Interviewer: The target is a NUDIX hydrolase from Hyphomicrobiales: MNLITLSHSPLGRLTSIFGLMLRRPPRRQVAALCYRRRGSELEVLLITSRDTRRWIIPKGWPGARRSARKQAAREAFEEAGIRGAVARHPLGEYRSHKGLGRGFKVRTSVTVFPLRAEDQARDFPERGERDLAWMPLREAASRCGEPGLAAILGSREIESLLMAG

The starting minibinder is: PPPTLEEVEAVAAEFSRQFQQALREMQQRQAERAEQAEREDPEDNDEEDREWRAAIAQDEDEHLAEARQWMLATVEQLLRQAQ

This is the structural model for those sequences.
Amino acid sequence: MNLITLSHSPLGRLTSIFGLMLRRPPRRQVAALCYRRRGSELEVLLITSRDTRRWIIPKGWPGARRSARKQAAREAFEEAGIRGAVARHPLGEYRSHKGLGRGFKVRTSVTVFPLRAEDQARDFPERGERDLAWMPLREAASRCGEPGLAAILGSREIESLLMAG
Amino acid sequence: PPPTLEEVEAVAAEFSRQFQQALREMQQRQAERAEQAEREDPEDNDEEDREWRAAIAQDEDEHLAEARQWMLATVEQLLRQAQ
């Protein structure tokens, strides 16, 4: 086996670390908790993350081009094909992490907007890259791969919070 | 082995270059957000949206302040090691 032995200058590593620190993404994200009525119960949409295949909701960076709620709606469409009515106000927020490569992570705060699903497109930007699953709230809370999101999904107020949005 | 003073100076110069570039880029992003907000319909540029943008800008300012602190502390440590 040929090992690629990289010469590690301690000083060169420091400038590389500083570069990564400076390019760290924002610590805030926006997310859409897509929901629909199925009979007498509400279902929510979970999707798998690209890297760890954990069950999460559509989310991304707020960007410069849209309000927070509109960006959350865009993430729902781009990642899951969902079209619908996004609430004007978030229902809550939770703590998550974002990997930066080389073992670095940054803690993020995810602001969650309810989105009432009205349609799900067949074609959308990330079609085929993620698993998508509609499920009842209790199942979503148990399968969710982020503890903070699971807490939101399992709260007593969740149905009221979804409908109030 | 300990770094030389010349090596520490080179690292400090590179840190400064990287920091100044990041500062310019942050300022450009903040200006772009302000311009785009002026183009939004009023319902998408209310007090909550303005507070959200202000929070993002504050996070960016704090991030660069933290990076600057790390840079200065690191150079100080390297200077001590170069003795």

All structures and binding effects here are computed, not measured.

The binder's Asp59 forms salt bridges with target Arg27 and Arg28, and its Glu62 with Arg27. Can D59A+E62D be regarded as beneficial?

Designer: No, it is predicted to be inconsequential, so the start remains the baseline. Both positions lose their bridges, but the pose shifts, and new ones to target Arg65 and Lys70 may compensate.

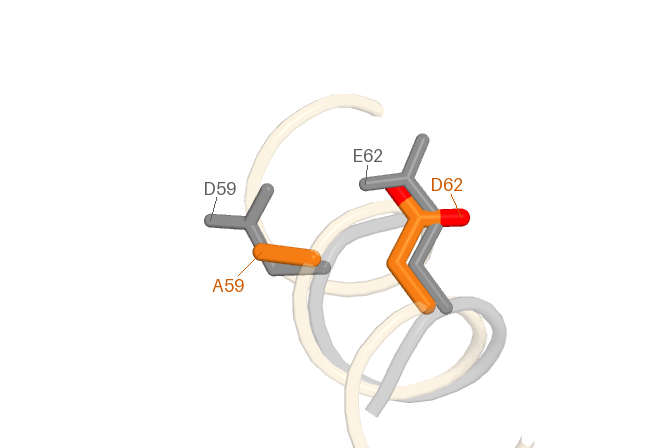
D59A+E62D, with old side chains gray and new ones orange; target residues, blue in close-ups, are too distant to appear. Throughout, dashed lines are the polar contacts of just the one model drawn; the discussion ignores those that don't recur across predictions.

Interviewer: Binder Ala22 touches target Leu22, and Asp59 has its arginine pair. How would you describe the impact of A22V+D59E?

Designer: Positive, by prediction, and it becomes the baseline. The larger valine also reaches target Arg23, while Glu59 bridges only to Arg28. Binder Glu25 gains a bridge to Arg23 too. Better coverage there may help, though neither swap is isolated.

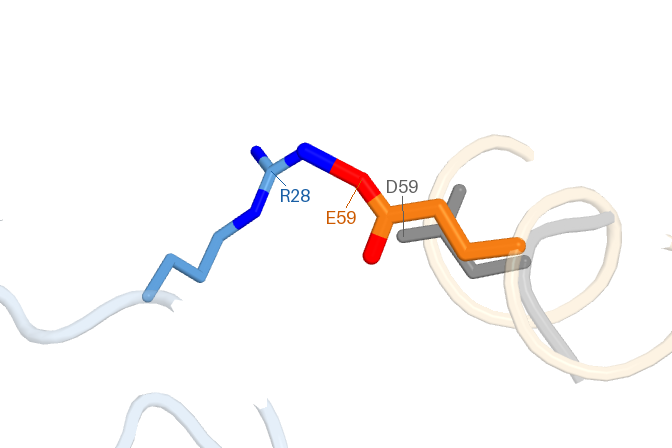
D59E beside target Arg28.

Interviewer: Binder Gln21 grazes target Arg23, while Glu48 hydrogen-bonds to target Ser67 and pairs with Arg69. Would Q21R+E48L be a gain or a loss?

Designer: A predicted loss. The new arginine finds no steady partner, and leucine only brushes target His89 and Pro90, probably too little to repay the lost polar contacts.

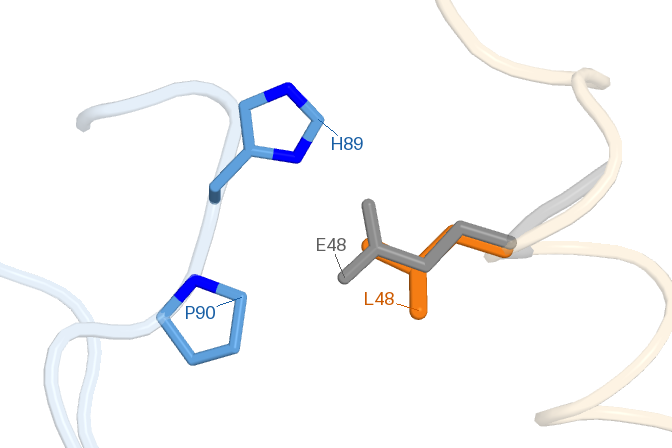
E48L with target His89 and Pro90.

Interviewer: Binder Phe19, Arg33 and Glu59 meet target Phe18, Ala64 and Arg28, respectively. How should F19Y+R33M+E59D rank against the baseline?

Designer: Below it, as modelled. Tyrosine keeps Phe18 and methionine adds target Arg65, but aspartate loses the bridge. That loss, or a hydroxyl near a greasy patch, could be responsible.

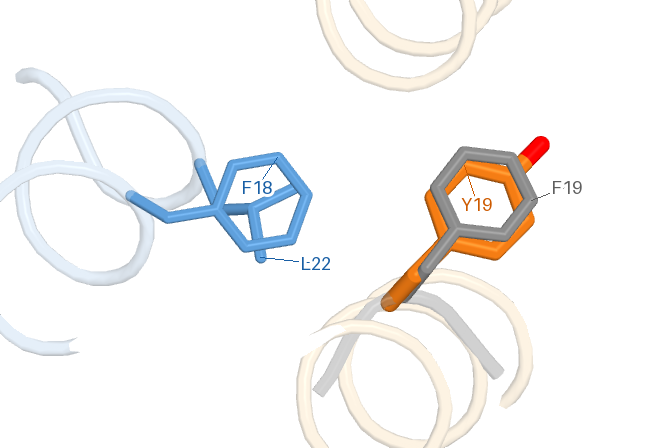
F19Y with target Phe18 and Leu22.

Interviewer: Binder Val11 and Phe15 together cover target Leu11, Leu14, Thr15 and Phe18, and Asp49 bonds to target Ser67 and Lys70. Does V11L+F15M+D49Q favour or disfavour binding?

Designer: It strongly disfavours predicted binding. Leucine and methionine still cover that patch, but Gln49 makes only glancing contacts. Losing the aspartate's hydrogen bond and salt bridge may matter, although the swaps cannot be separated.

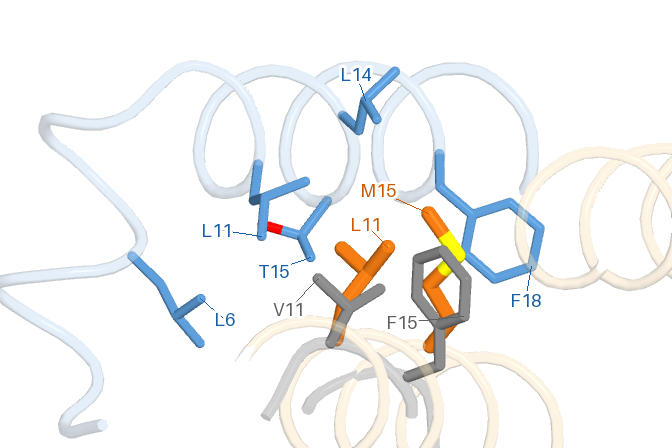
V11L+F15M with target Leu11, Leu14, Thr15 and Phe18.

Interviewer: Binder Glu48 holds target Ser67 and Arg69, while the binder's Ala55 has no steady partner. Is E48W+A55G beneficial?

Designer: Yes, it is computed to be, and both swaps carry forward. Tryptophan lies against target Ala68, His89, Pro90 and Phe113, and glycine skims Arg28. The broad ring plausibly fills a largely nonpolar site that leucine could not.

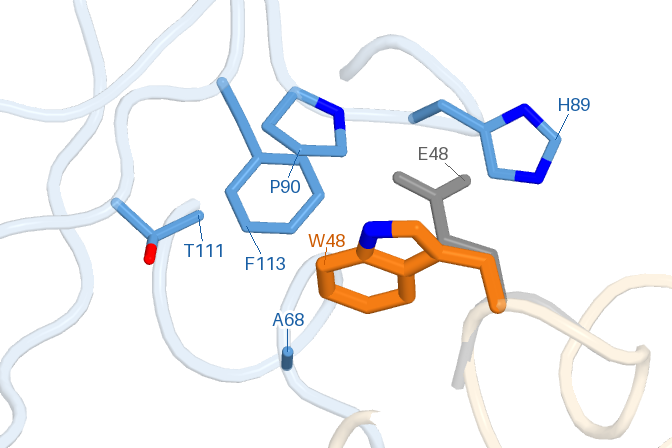
E48W with target Ala68, His89, Pro90, Thr111 and Phe113.

Interviewer: Binder Trp52 touches target Arg28, Val30, Pro62, Ala68 and Thr111. Binder Ile56 also meets Pro62, and His63 hydrogen-bonds to target Met21, Leu22 and Arg24. What is the impact of W52F+I56V+H63N?

Designer: Most likely positive, the predictions say, giving a new baseline. Phenylalanine keeps all but Thr111, valine adds target Pro26 and Arg28, and asparagine bonds to the backbone of target Arg24 and Pro25. Binder Glu59 now also engages Pro26 and Arg27. Smaller side chains may let the helix settle closer to this target loop.

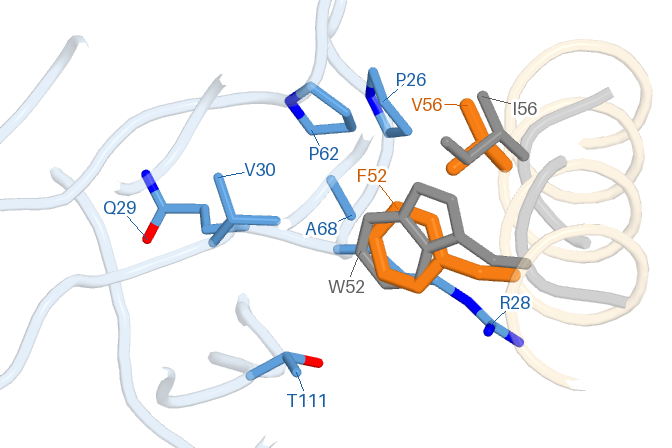
W52F+I56V with target Pro26, Arg28, Val30, Pro62 and Ala68.

Interviewer: Binder Asp61 has no steady contact, while Trp70 spans target Leu14, Ile17, Phe18 and Met21. Is D61K+W70F a gain or a loss?

Designer: A loss, as computed. Lysine finds no partner, and phenylalanine reaches only Phe18 and Met21. This hydrophobic helix face seems to need the larger ring.

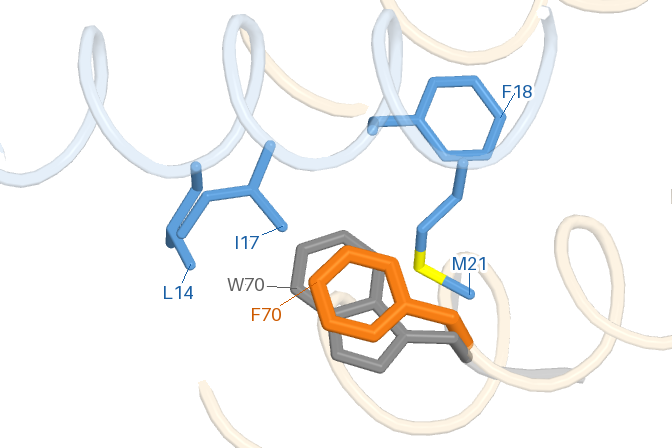
W70F with target Leu14, Ile17, Phe18 and Met21.

Interviewer: Binder Glu32 grazes target Ala64, while Glu59 makes salt bridges and backbone hydrogen bonds with target Arg27 and Arg28. Where does E32Q+E59Y rank?

Designer: Below the baseline in predicted binding. Glutamine changes little. Tyrosine still lies along the loop but makes none of those bonds, which probably explains the drop.

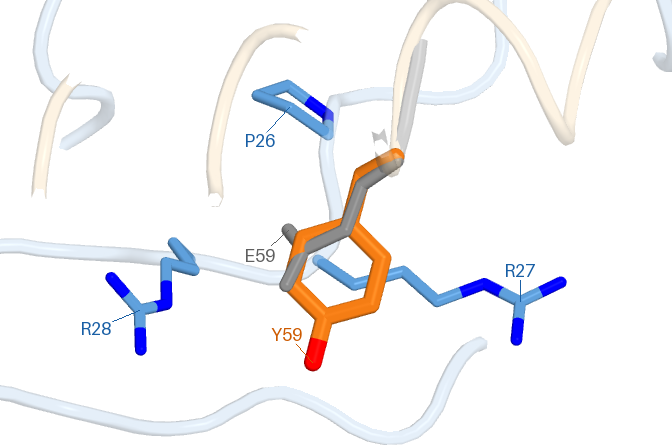
E59Y with target Pro26, Arg27 and Arg28.

Interviewer: Binder Leu64 brushes target Leu22, and Glu66 pairs with target Arg24. Does L64F+E66Q favour or disfavour binding?

Designer: It is expected to do neither, so the baseline stays. Phenylalanine rests on Leu22, and glutamine hydrogen-bonds to Arg24, perhaps standing in for the salt bridge.

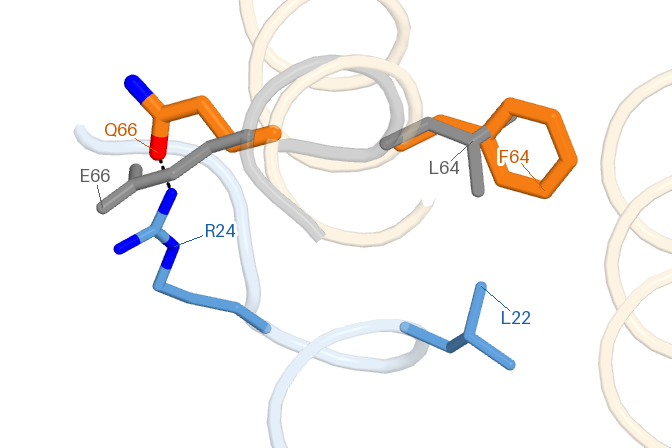
L64F+E66Q with target Leu22 and Arg24.

Interviewer: Binder Arg33 touches target Ala64, and Met71 touches target Phe18. Can R33M+M71Y be called beneficial?

Designer: No, it is predicted to be detrimental. Both positions keep their partners, so the contacts do not explain it.

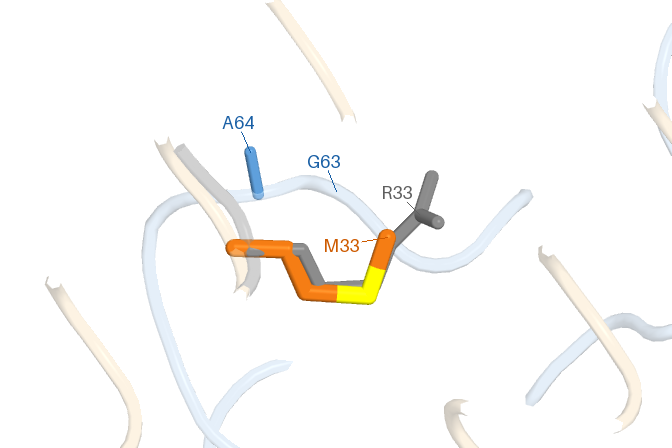
R33M with target Gly63 and Ala64.

Interviewer: Binder Phe15 covers target Leu14, Thr15 and Phe18, while Phe19 covers target Phe18 and Leu22. How would you describe the effect of F15R+F19L?

Designer: Negative, as modelled. Leucine retains both partners, while arginine hydrogen-bonds to Thr15 but loses Leu14. A charge probably suits this oily surface poorly.

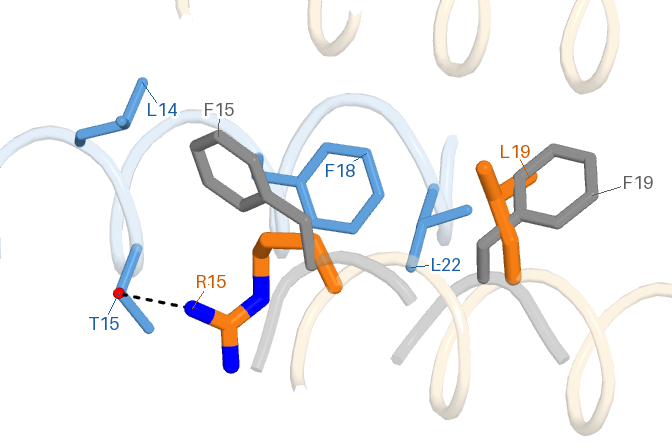
F15R+F19L with target Leu14, Thr15, Phe18 and Leu22.

Interviewer: With binder Phe15 on that same patch and Glu66 paired with target Arg24, would F15M+E66D be a gain or a loss?

Designer: Neither, by prediction, and it is not kept. Both positions preserve their contacts, suggesting that hydrophobicity and charge matter more here than exact shape.

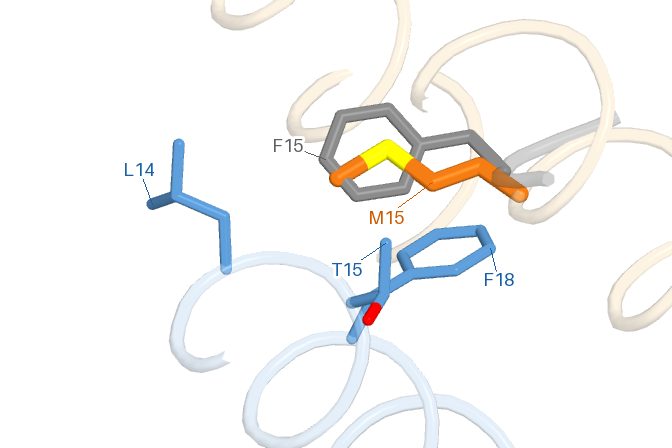
F15M with target Leu14, Thr15 and Phe18.

Interviewer: Binder Gly55 skims target Arg28, and Glu59 grips target Arg27 and Arg28. How does the G55A+E59D variant rank?

Designer: Level in computed binding, so the baseline stands. Alanine touches Arg28. Aspartate loses the bond to that residue's backbone but keeps both salt bridges, which apparently suffices.

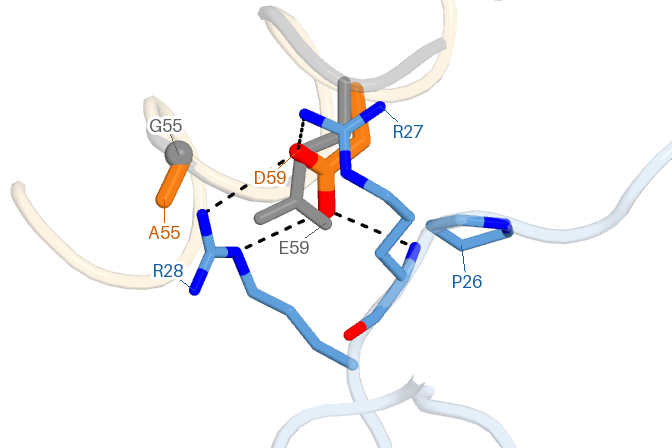
G55A+E59D with target Pro26, Arg27 and Arg28.

Interviewer: Binder Glu62 pairs with target Arg27, and Asn63 bonds to target Arg24 and Pro25. Is binding favoured or disfavoured by E62H+N63H?

Designer: Disfavoured, in the prediction. His62 has no steady partner, and His63 merely leans on Arg24. The missing backbone bonds are a plausible cause, perhaps alongside the lost bridge.

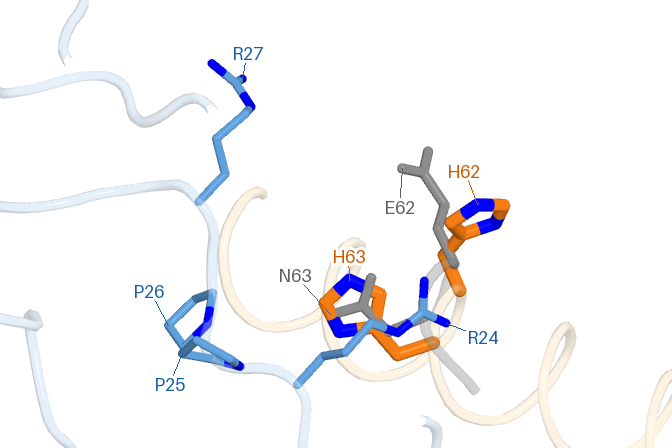
E62H+N63H with target Arg24, Pro25, Pro26 and Arg27.

Interviewer: Binder Trp48 now sits against target Ala68, Pro90, Thr111 and Phe113, with Gly55 near target Arg28. Can W48L+G55Y be regarded as beneficial?

Designer: No, it is modelled as highly detrimental. Leucine retains only Pro90, likely leaving the site underfilled. Tyrosine meets Arg28 and may crowd the loop, since binder Glu59 loses its bridge to target Arg27.

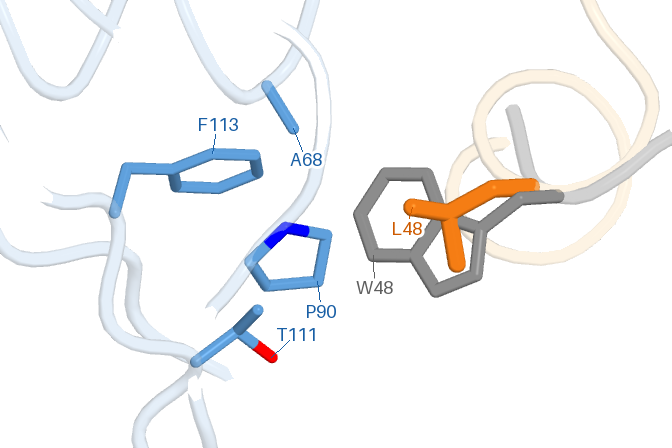
W48L with target Ala68, Pro90, Thr111 and Phe113.

Interviewer: Binder Val11 touches target Leu11, Gln18 bonds to the backbone of target Thr15 and Gly19, and Glu25 pairs with target Arg23. What is the impact of V11Y+Q18Y+E25W?

Designer: Strongly negative, by prediction. Binder Tyr11 keeps its partner, Tyr18 trades the backbone bonds for wider packing and a hydrogen bond to Arg23, and Trp25 has no steady contact. Aromatic bulk seems a poor substitute for well-placed polar groups.

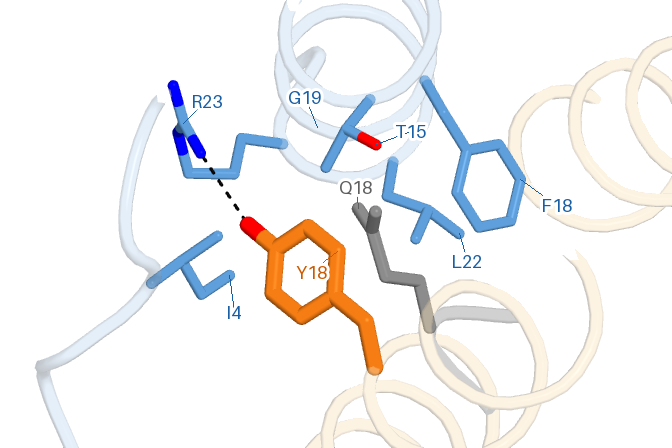
Q18Y with target Ile4, Thr15, Phe18, Gly19, Leu22 and Arg23.

Interviewer: Binder Glu59 holds target Arg27 and Arg28, and Leu64 grazes target Leu22. Would E59K+L64M be a gain or a loss?

Designer: An expected loss. Methionine rests on Leu22, but lysine forfeits the bridges and puts positive charge near Arg27, probably repelling it.

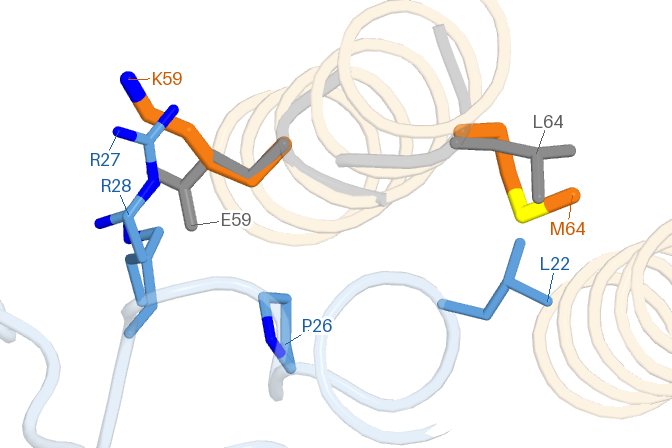
E59K+L64M with target Leu22, Pro26, Arg27 and Arg28.

Interviewer: Which design is best overall?

Designer: The one carrying A22V+E48W+W52F+A55G+I56V+D59E+H63N, predicted to bind far better than the start, with a confidently modelled interface: PPPTLEEVEAVAAEFSRQFQQVLREMQQRQAERAEQAEREDPEDNDEWDREFRAGVAQEEDENLAEARQWMLATVEQLLRQAQ

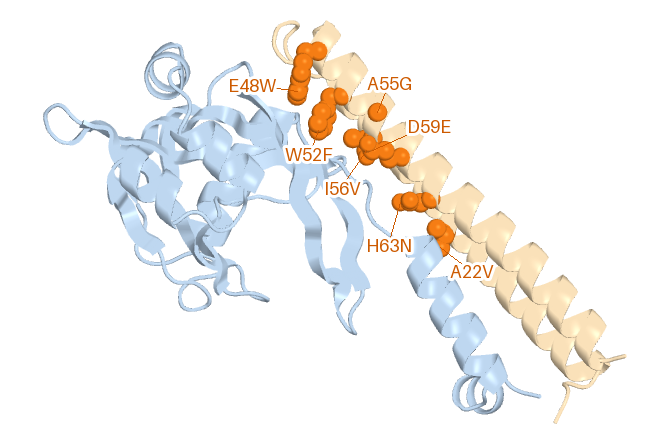
The final complex, with the target pale blue, the binder pale orange and side chains changed from the start as orange spheres.

Interviewer: What does this target want from a binder?

Designer: The predictions favour hydrophobic cover for the target helix from Leu11 to Leu22, supplied by binder Phe15 (methionine is tolerated), Phe19, Val22 and the broad Trp70. They also favour a large ring at binder position 48, against target Pro90 and Phe113, with Phe52 and Val56 beside target Pro62.

Along the target's basic stretch from Arg23 to Arg28, they favour a binder with acids at 25 and 59, asparagine at 63 to bond with the backbone, a small residue at 55, and an acid or amide at 66. Variants fare worse when they shrink the binder's Trp48 or Trp70, put positive charge at 15 or 59, or replace its polar Gln18, Glu25 or Glu59 with aromatics, though each of those swaps comes with others.